A minibinder against a beta-lactamase from Dissulfuribacter thermophilus

Target sequence: MFGLGVSQDYAKAAYWYQKAAEKEDPDAMYYLAFMYHLGHGVSQDYAKAFYWYQKAAEKGEPKAMNSLGSMYKLGHGVSQDYAKAVYWYRKAAELGDSWAMYHLGQMYENGQGVPQSYEKAVYWYRKAAELGNKTAKAKLQRDKKKY

Starting binder, 71 residues: MSEEEKERALLRIITQKLELEAFMFNFVDEDDLDLDDDDDDDDDDYAEQYAEYRAKMRILEEMRRRIMRRQ

Co-folded model of the target and the binder:
Amino acid sequence: MFGLGVSQDYAKAAYWYQKAAEKEDPDAMYYLAFMYHLGHGVSQDYAKAFYWYQKAAEKGEPKAMNSLGSMYKLGHGVSQDYAKAVYWYRKAAELGDSWAMYHLGQMYENGQGVPQSYEKAVYWYRKAAELGNKTAKAKLQRDKKKY
Amino acid sequence: MSEEEKERALLRIITQKLELEAFMFNFVDEDDLDLDDDDDDDDDDYAEQYAEYRAKMRILEEMRRRIMRRQ
Repeated sequence: MFGLGVSQDYAKAAYWYQKAAEKEDPDAMYYLAFMYHLGHGVSQDYAKAFYWYQKAAEKGEPKAMNSLGSMYKLGHGVSQDYAKAVYWYRKAAELGDSWAMYHLGQMYENGQGVPQSYEKAVYWYRKAAELGNKTAKAKLQRDKKKY
Repeated sequence: MSEEEKERALLRIITQKLELEAFMFNFVDEDDLDLDDDDDDDDDDYAEQYAEYRAKMRILEEMRRRIMRRQ
């Protein structure tokens, strides 16, 4: 029923990020896109989220590339396309985004957009874990226990 | 604290809240939910991460309230 206690400050932040994004600040583009993605401070709008993620990704922001990967994987604001999801996750992973490395590992594990390969999945999970991604670390630990 | 300094401090706090939300979004991505598996470790890890997220959000909200009360 209520988004109590936070919407006014998020609305002010969305306004600020809009202004900074129009001045081509890639971090602001990313946060504005994320706010549209979740409907924080603005009404949820996947098309605007995709637009601003794309602008941020064109500026080299790896978090936006990771989010574009997820939008293609889930079909949010665009038609689902695993090959494009892999493309964007790989770009973000090559720039050191540990969540993109984790997601790329999952794409290899499940054979989504790439041929299934547990070896390549483990490779990317290890790279994410090396950068401090605790989810990837836990994934590797669970797989060892089951083996 | 000037109004400009207040505004910058509030925007930093909101940015940190958004980073926490982005972390949880990546952690519980709709296609990454293996909560239906027999792997109970996933459920425990989620609960721990969610509790930490809520504690951090509570701290950030208290910081925001203190800034808003300053004249």

The site was a largely helical, aromatic-rich surface. In the starting model, the binder's first helix ran from target Ala13 and Trp16, across Tyr10, Tyr17, Tyr31 and Phe34, to Trp99. Acidic binder residues further along the chain met target Lys73, Arg142 and Lys145. All structures and binding outcomes described here were computed by a model, and none was measured. Each round applied substitutions to the incumbent, the best design up to that point.

Round 1. L11A with E21R was expected to reduce affinity sharply, and the starting design remained the incumbent. Binder Leu11 had rested on target Ala13 and Trp16, while binder Glu21 had hydrogen-bonded to target Tyr10 and His40 and lain against Phe34. The variant could not be placed reliably. Alanine shortens a hydrophobic anchor and arginine replaces a hydrogen-bond acceptor with a long cation, so either might have been responsible.

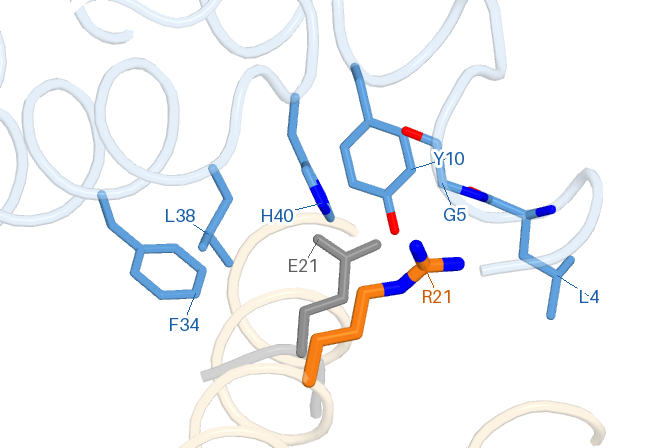
E21R near target Tyr10, Phe34 and His40, with the old side chain gray, the new one orange and target residues blue. Here and below, any dashes link polar atoms that lie close in one sampled model; some don't hold up in repeat predictions, and the text doesn't count them.

Round 2. With I14W, F27N and E30I, the modelled interface deteriorated. Binder Ile14 had sat against target Asp9, Tyr10 and Ala13. Tryptophan hydrogen-bonded to Asp9 and reached Lys12 and Trp16 but left Tyr10, and binder Leu11 lost target Ala13, suggesting that the ring was too bulky. Binder Asn27 stayed on target Trp99 and traded packing against Thr135 for a hydrogen bond. Position 30 made no lasting contact in either form.

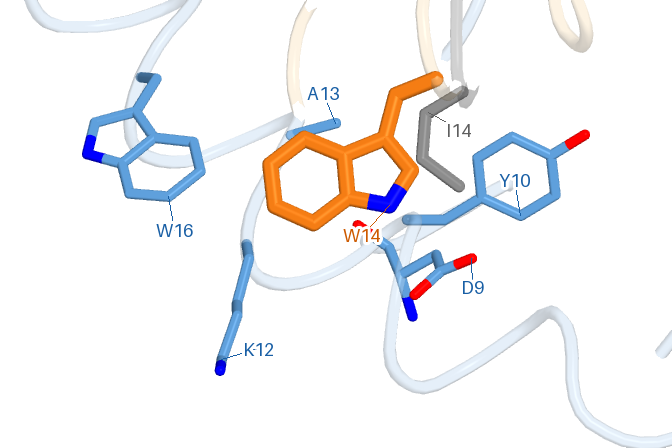
I14W with target Asp9, Tyr10, Lys12, Ala13 and Trp16.

Round 3. E19A and N26S made the design less likely to bind, by the model. Binder Ala19 still touched target Tyr31 but could not hydrogen-bond to it as glutamate had. Binder Ser26 stayed against target Trp99 but lacked the asparagine's bonds to Asn66 and His103. The loss of these polar links was a plausible cause, though their shares could not be separated.

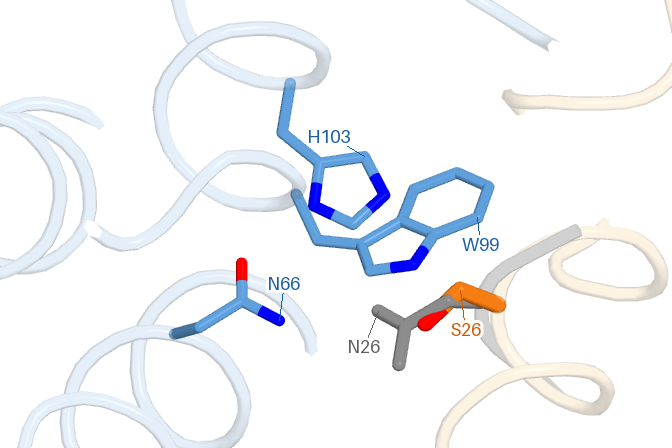
N26S beside target Asn66, Trp99 and His103.

Round 4. T15I, F27K and D29E together brought a large drop in predicted affinity. No dependable binding mode emerged. Binder Thr15 had hydrogen-bonded to target Tyr17, which an isoleucine side chain cannot do, and lysine put a charge where binder Phe27 had covered target Trp99 and Thr135. Binder Asp29 had only grazed target Ser70 and Leu74.

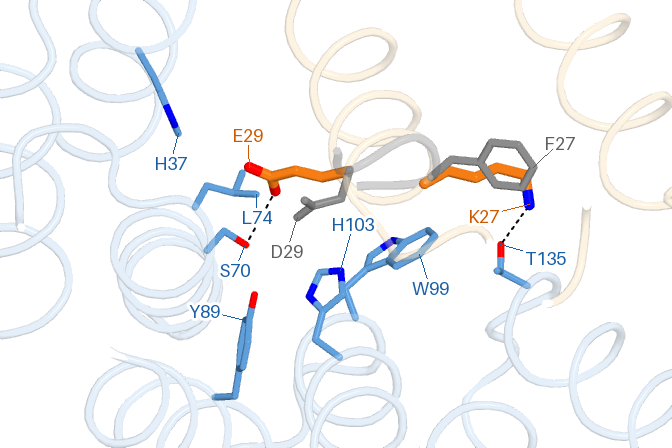
D29E and F27K with target Ser70, Leu74, Trp99 and Thr135.

Round 5. The modelled interface deteriorated badly with L18V, E21H and E61L. Binder Leu18 had nestled among target Tyr10, Tyr17, Tyr31, Phe34 and Met35, a pocket that valine may have been too short to fill. Histidine also removed the carboxylate at binder position 21, whereas binder Glu61 had no regular partner to lose. The new complex was too uncertain to interpret.

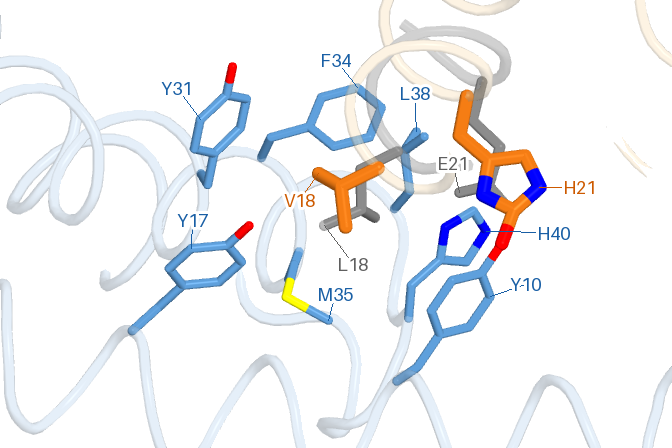
L18V and E21H among target Tyr10, Tyr17, Tyr31, Phe34, Met35 and His40.

Round 6. F27I with L33A was expected to enhance affinity, and this design became the incumbent. Binder Ile27 kept the contact with target Trp99 and gave up Thr135, while position 33 engaged the target neither before nor after. Given the asparagine and lysine variants, a compact hydrophobic group perhaps suited the indole best, but the contacts alone did not explain the gain.

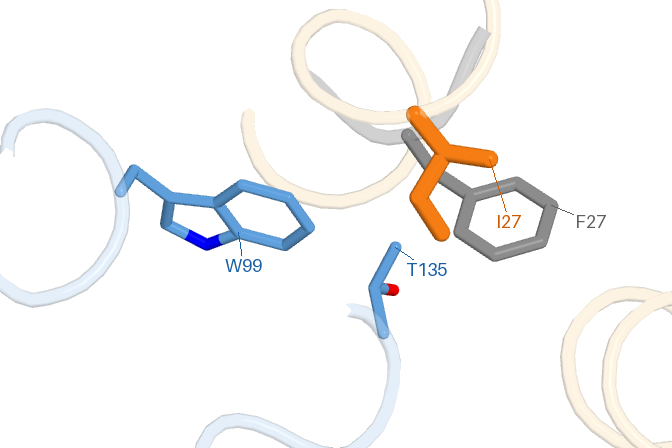
F27I next to target Trp99 and Thr135.

Round 7. E7S, E19D and F25K left predicted affinity about the same, so the incumbent stood. Binder Ser7 lost the glutamate's contact with target Trp16. Binder Asp19 kept the hydrogen bond to target Tyr31 but not a salt bridge to Lys63, and binder Lys25 touched target His37 and Leu38 but no longer Phe34. The binder also shifted position, which may have offset these losses.

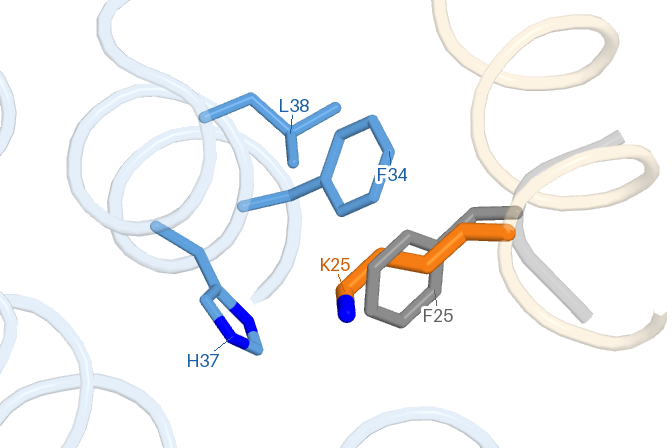
F25K with target Phe34, His37 and Leu38.

Round 8. F23E and D32I improved the modelled interface, and both were carried forward. Binder Glu23 lay against target Trp99 as phenylalanine had, so an aromatic ring appeared unnecessary there. Binder Asp32 had by then only brushed target Tyr102, and isoleucine found no stable partner. Binder Phe25 also lost target Phe34, and nothing in these contacts accounted for the improvement.

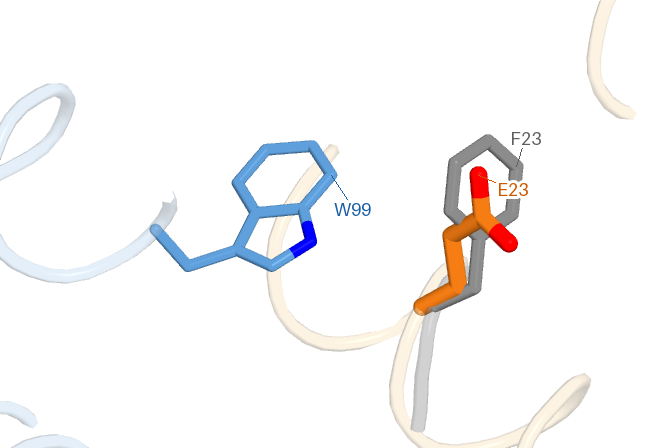
F23E beside target Trp99.

Round 9. By the model, I14V, E19D and D45E made binding more likely, giving a new incumbent. Binder Val14 retained target Asp9, Tyr10 and Ala13, and binder Asp19 retained the hydrogen bond to target Tyr31. Binder Glu45 lost the aspartate's salt bridge to target Arg142, and binder Asp29 left target Leu74. The shorter side chains at 14 and 19 may have seated the helix more comfortably, although no substitution was tested alone.

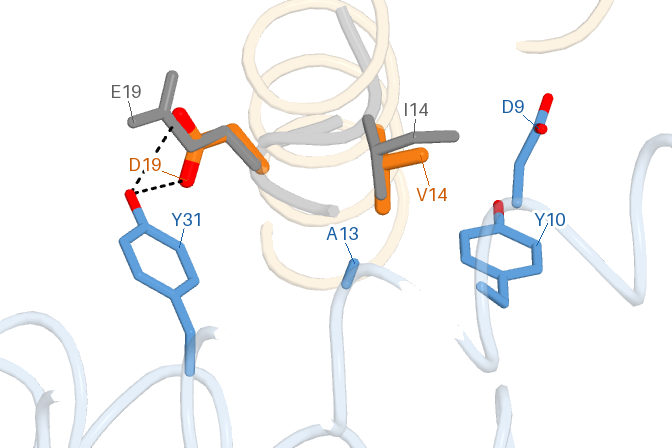
I14V and E19D with target Asp9, Tyr10, Ala13 and Tyr31.

Round 10. K17R with E30A was expected to reduce affinity. Binder Lys17 had leaned on target Tyr10, which arginine hardly reached. Binder Ala30 exchanged a faint contact with target Leu74 for packing on Tyr102 and a backbone hydrogen bond to Gln106. Binder Glu23, Asp34 and Leu35 also formed new interactions with target Trp99, Arg142 and Asn110, respectively. These additions did not compensate, possibly because the contact with Tyr10 mattered more.

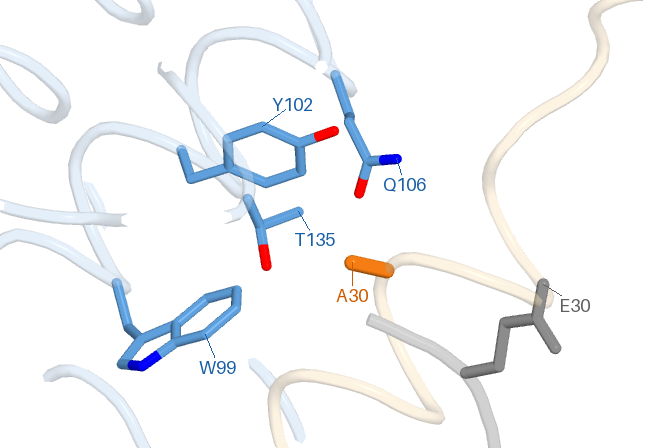
E30A with target Trp99, Tyr102, Gln106 and Thr135, the old binder overlaid on the new pose.

Round 11. After E21G, D29A and E61R, the design was far less likely to bind, by the model. No convincing placement was found. Glycine removed binder Glu21's hydrogen bond to target Tyr10 and its packing on Phe34 and His40, and also tends to destabilize helices. Alanine removed binder Asp29's salt bridge to target Lys73, while binder Glu61 had merely skimmed target Val6.

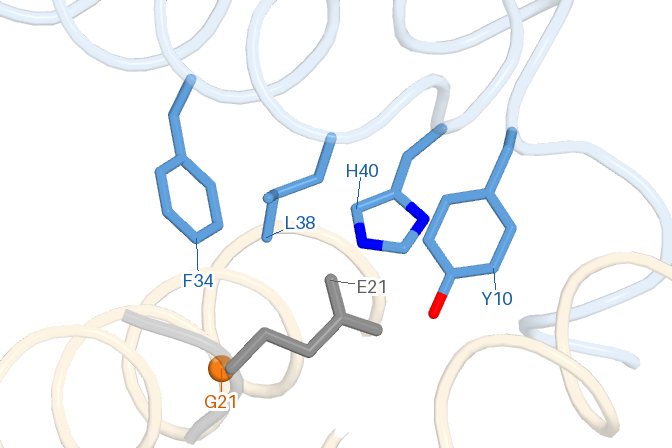
E21G near target Tyr10, Phe34, Leu38 and His40.

Round 12. K17Q, L18Y and D19W were expected to reduce affinity greatly. Binder Lys17 had touched target Tyr10, Leu18 had occupied the aromatic pocket, and Asp19 had hydrogen-bonded to target Tyr31. Adjacent large rings may have crowded this region, with tyrosine also bringing a hydroxyl into the pocket, but the model settled on no trustworthy pose in which to check this.

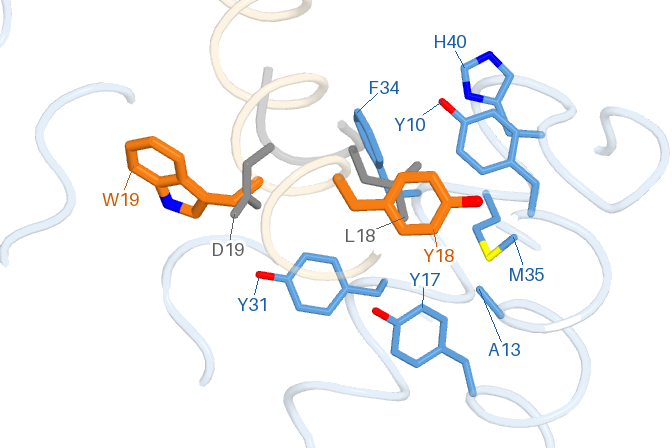
L18Y and D19W among target Tyr10, Tyr17, Tyr31, Phe34 and Met35.

Round 13. The modelled interface deteriorated with V14I, L18F and E23D. Binder Ile14 touched the same residues as valine, and binder Phe18 kept leucine's partners while adding target Tyr10 and His40. Binder Asp23 gained a hydrogen bond to target Trp99, and binder Glu52 a salt bridge to target Lys134. However, binder Lys17 lost target Tyr10, hinting that the extra bulk had disturbed the fit.

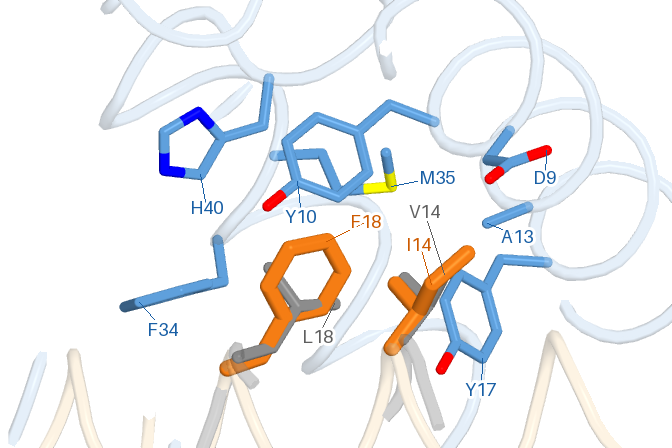
L18F and V14I with target Asp9, Tyr10, Ala13, Tyr17, Phe34, Met35 and His40.

Round 14. V14L, A22G and I32A lowered predicted affinity. Binder Leu14 kept valine's partners, and position 32 remained without one. Binder Gly22 scarcely met target Phe34, against which the alanine methyl had rested. Binder Lys17 and Leu18 lost target Tyr10 and Tyr17, respectively, so the larger leucine or the flexible glycine may have unsettled the helix.

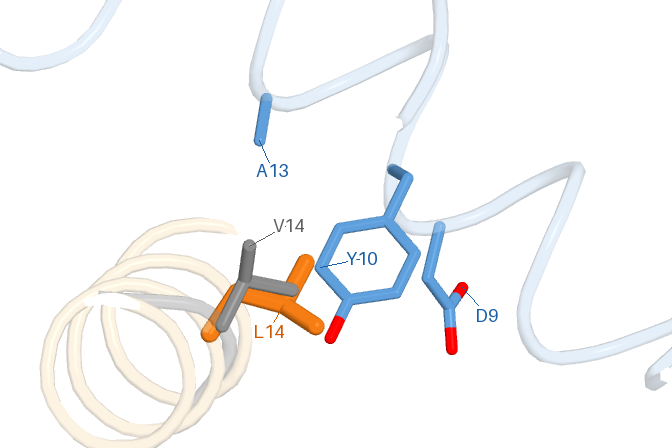
V14L beside target Asp9, Tyr10 and Ala13.

Round 15. With L35T and D37R, the modelled interface was essentially unchanged, and the incumbent was kept. Neither binder position held a persistent target contact before or after, which probably explained why even a charge reversal was tolerated.

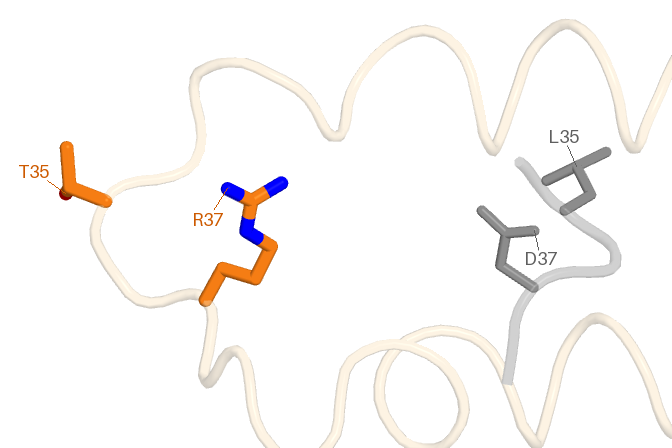
L35T and D37R, with the old binder overlaid on the new pose and no target residue close enough to draw.

Round 16. V14T with D37R was expected to leave affinity much as it was, and was not adopted. Binder Thr14 held target Tyr10 and Ala13 but lost Asp9, and binder Lys17 left target Tyr10. Binder Arg37 again had no partner. Threonine resembles valine in size and branching, so shape seemed more important than strict hydrophobicity at 14. The neutral result also cast doubt on the loss of Lys17's contact as a sufficient explanation for earlier declines.

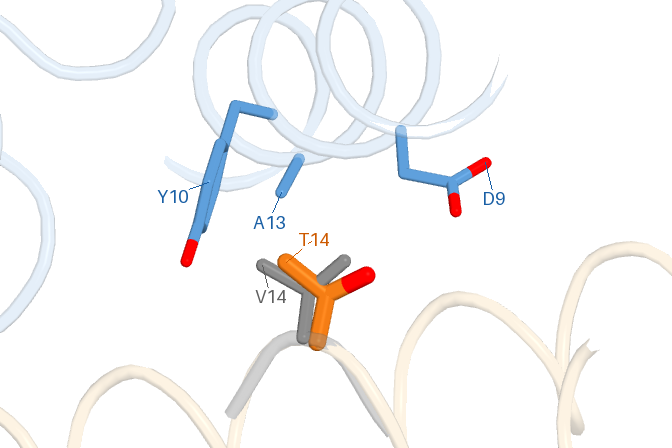
V14T with target Asp9, Tyr10 and Ala13.

The best design overall came from round 9 and carried I14V, E19D, F23E, F27I, D32I, L33A and D45E. Its interface was modelled with confidence, and it was predicted to be far more likely to bind than the starting design.

Final binder: MSEEEKERALLRIVTQKLDLEAEMFNIVDEDIADLDDDDDDDDDEYAEQYAEYRAKMRILEEMRRRIMRRQ

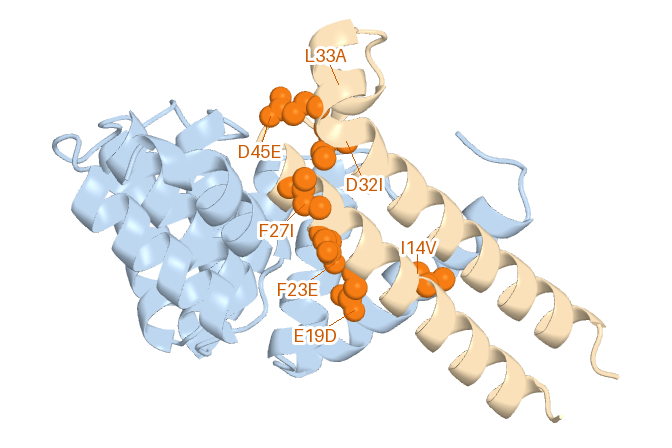
The whole final complex, with the target pale blue, the binder pale orange and side chains that differ from the start as orange spheres.

The predictions favored a first helix that fitted the target's aromatic surface closely, although substitutions always came in groups and each positional preference remained an inference. The nonpolar contacts came from binder Leu11 on target Ala13 and Tyr17, a small branched residue at 14 on Tyr10 and Ala13, and Leu18 among Tyr17, Tyr31, Phe34 and Met35. Binder Ala22 rested on target Phe34, Phe25 on His37, and Glu23 and Ile27 on Trp99.

The favored polar pairings were binder Thr15 with target Tyr17, an acid at 19 with Tyr31, Glu21 with Tyr10, and Asn26 with Asn66 and His103. Salt bridges joined binder Asp29 to target Lys73 and binder Arg64 to target Asp9. The predictions argued against replacing Leu18 or Glu21, enlarging Val14, putting glycine at 22 or a polar residue at 27, and removing the hydrogen-bonding groups at 15, 19 and 26. Additional contacts did not by themselves improve predicted binding.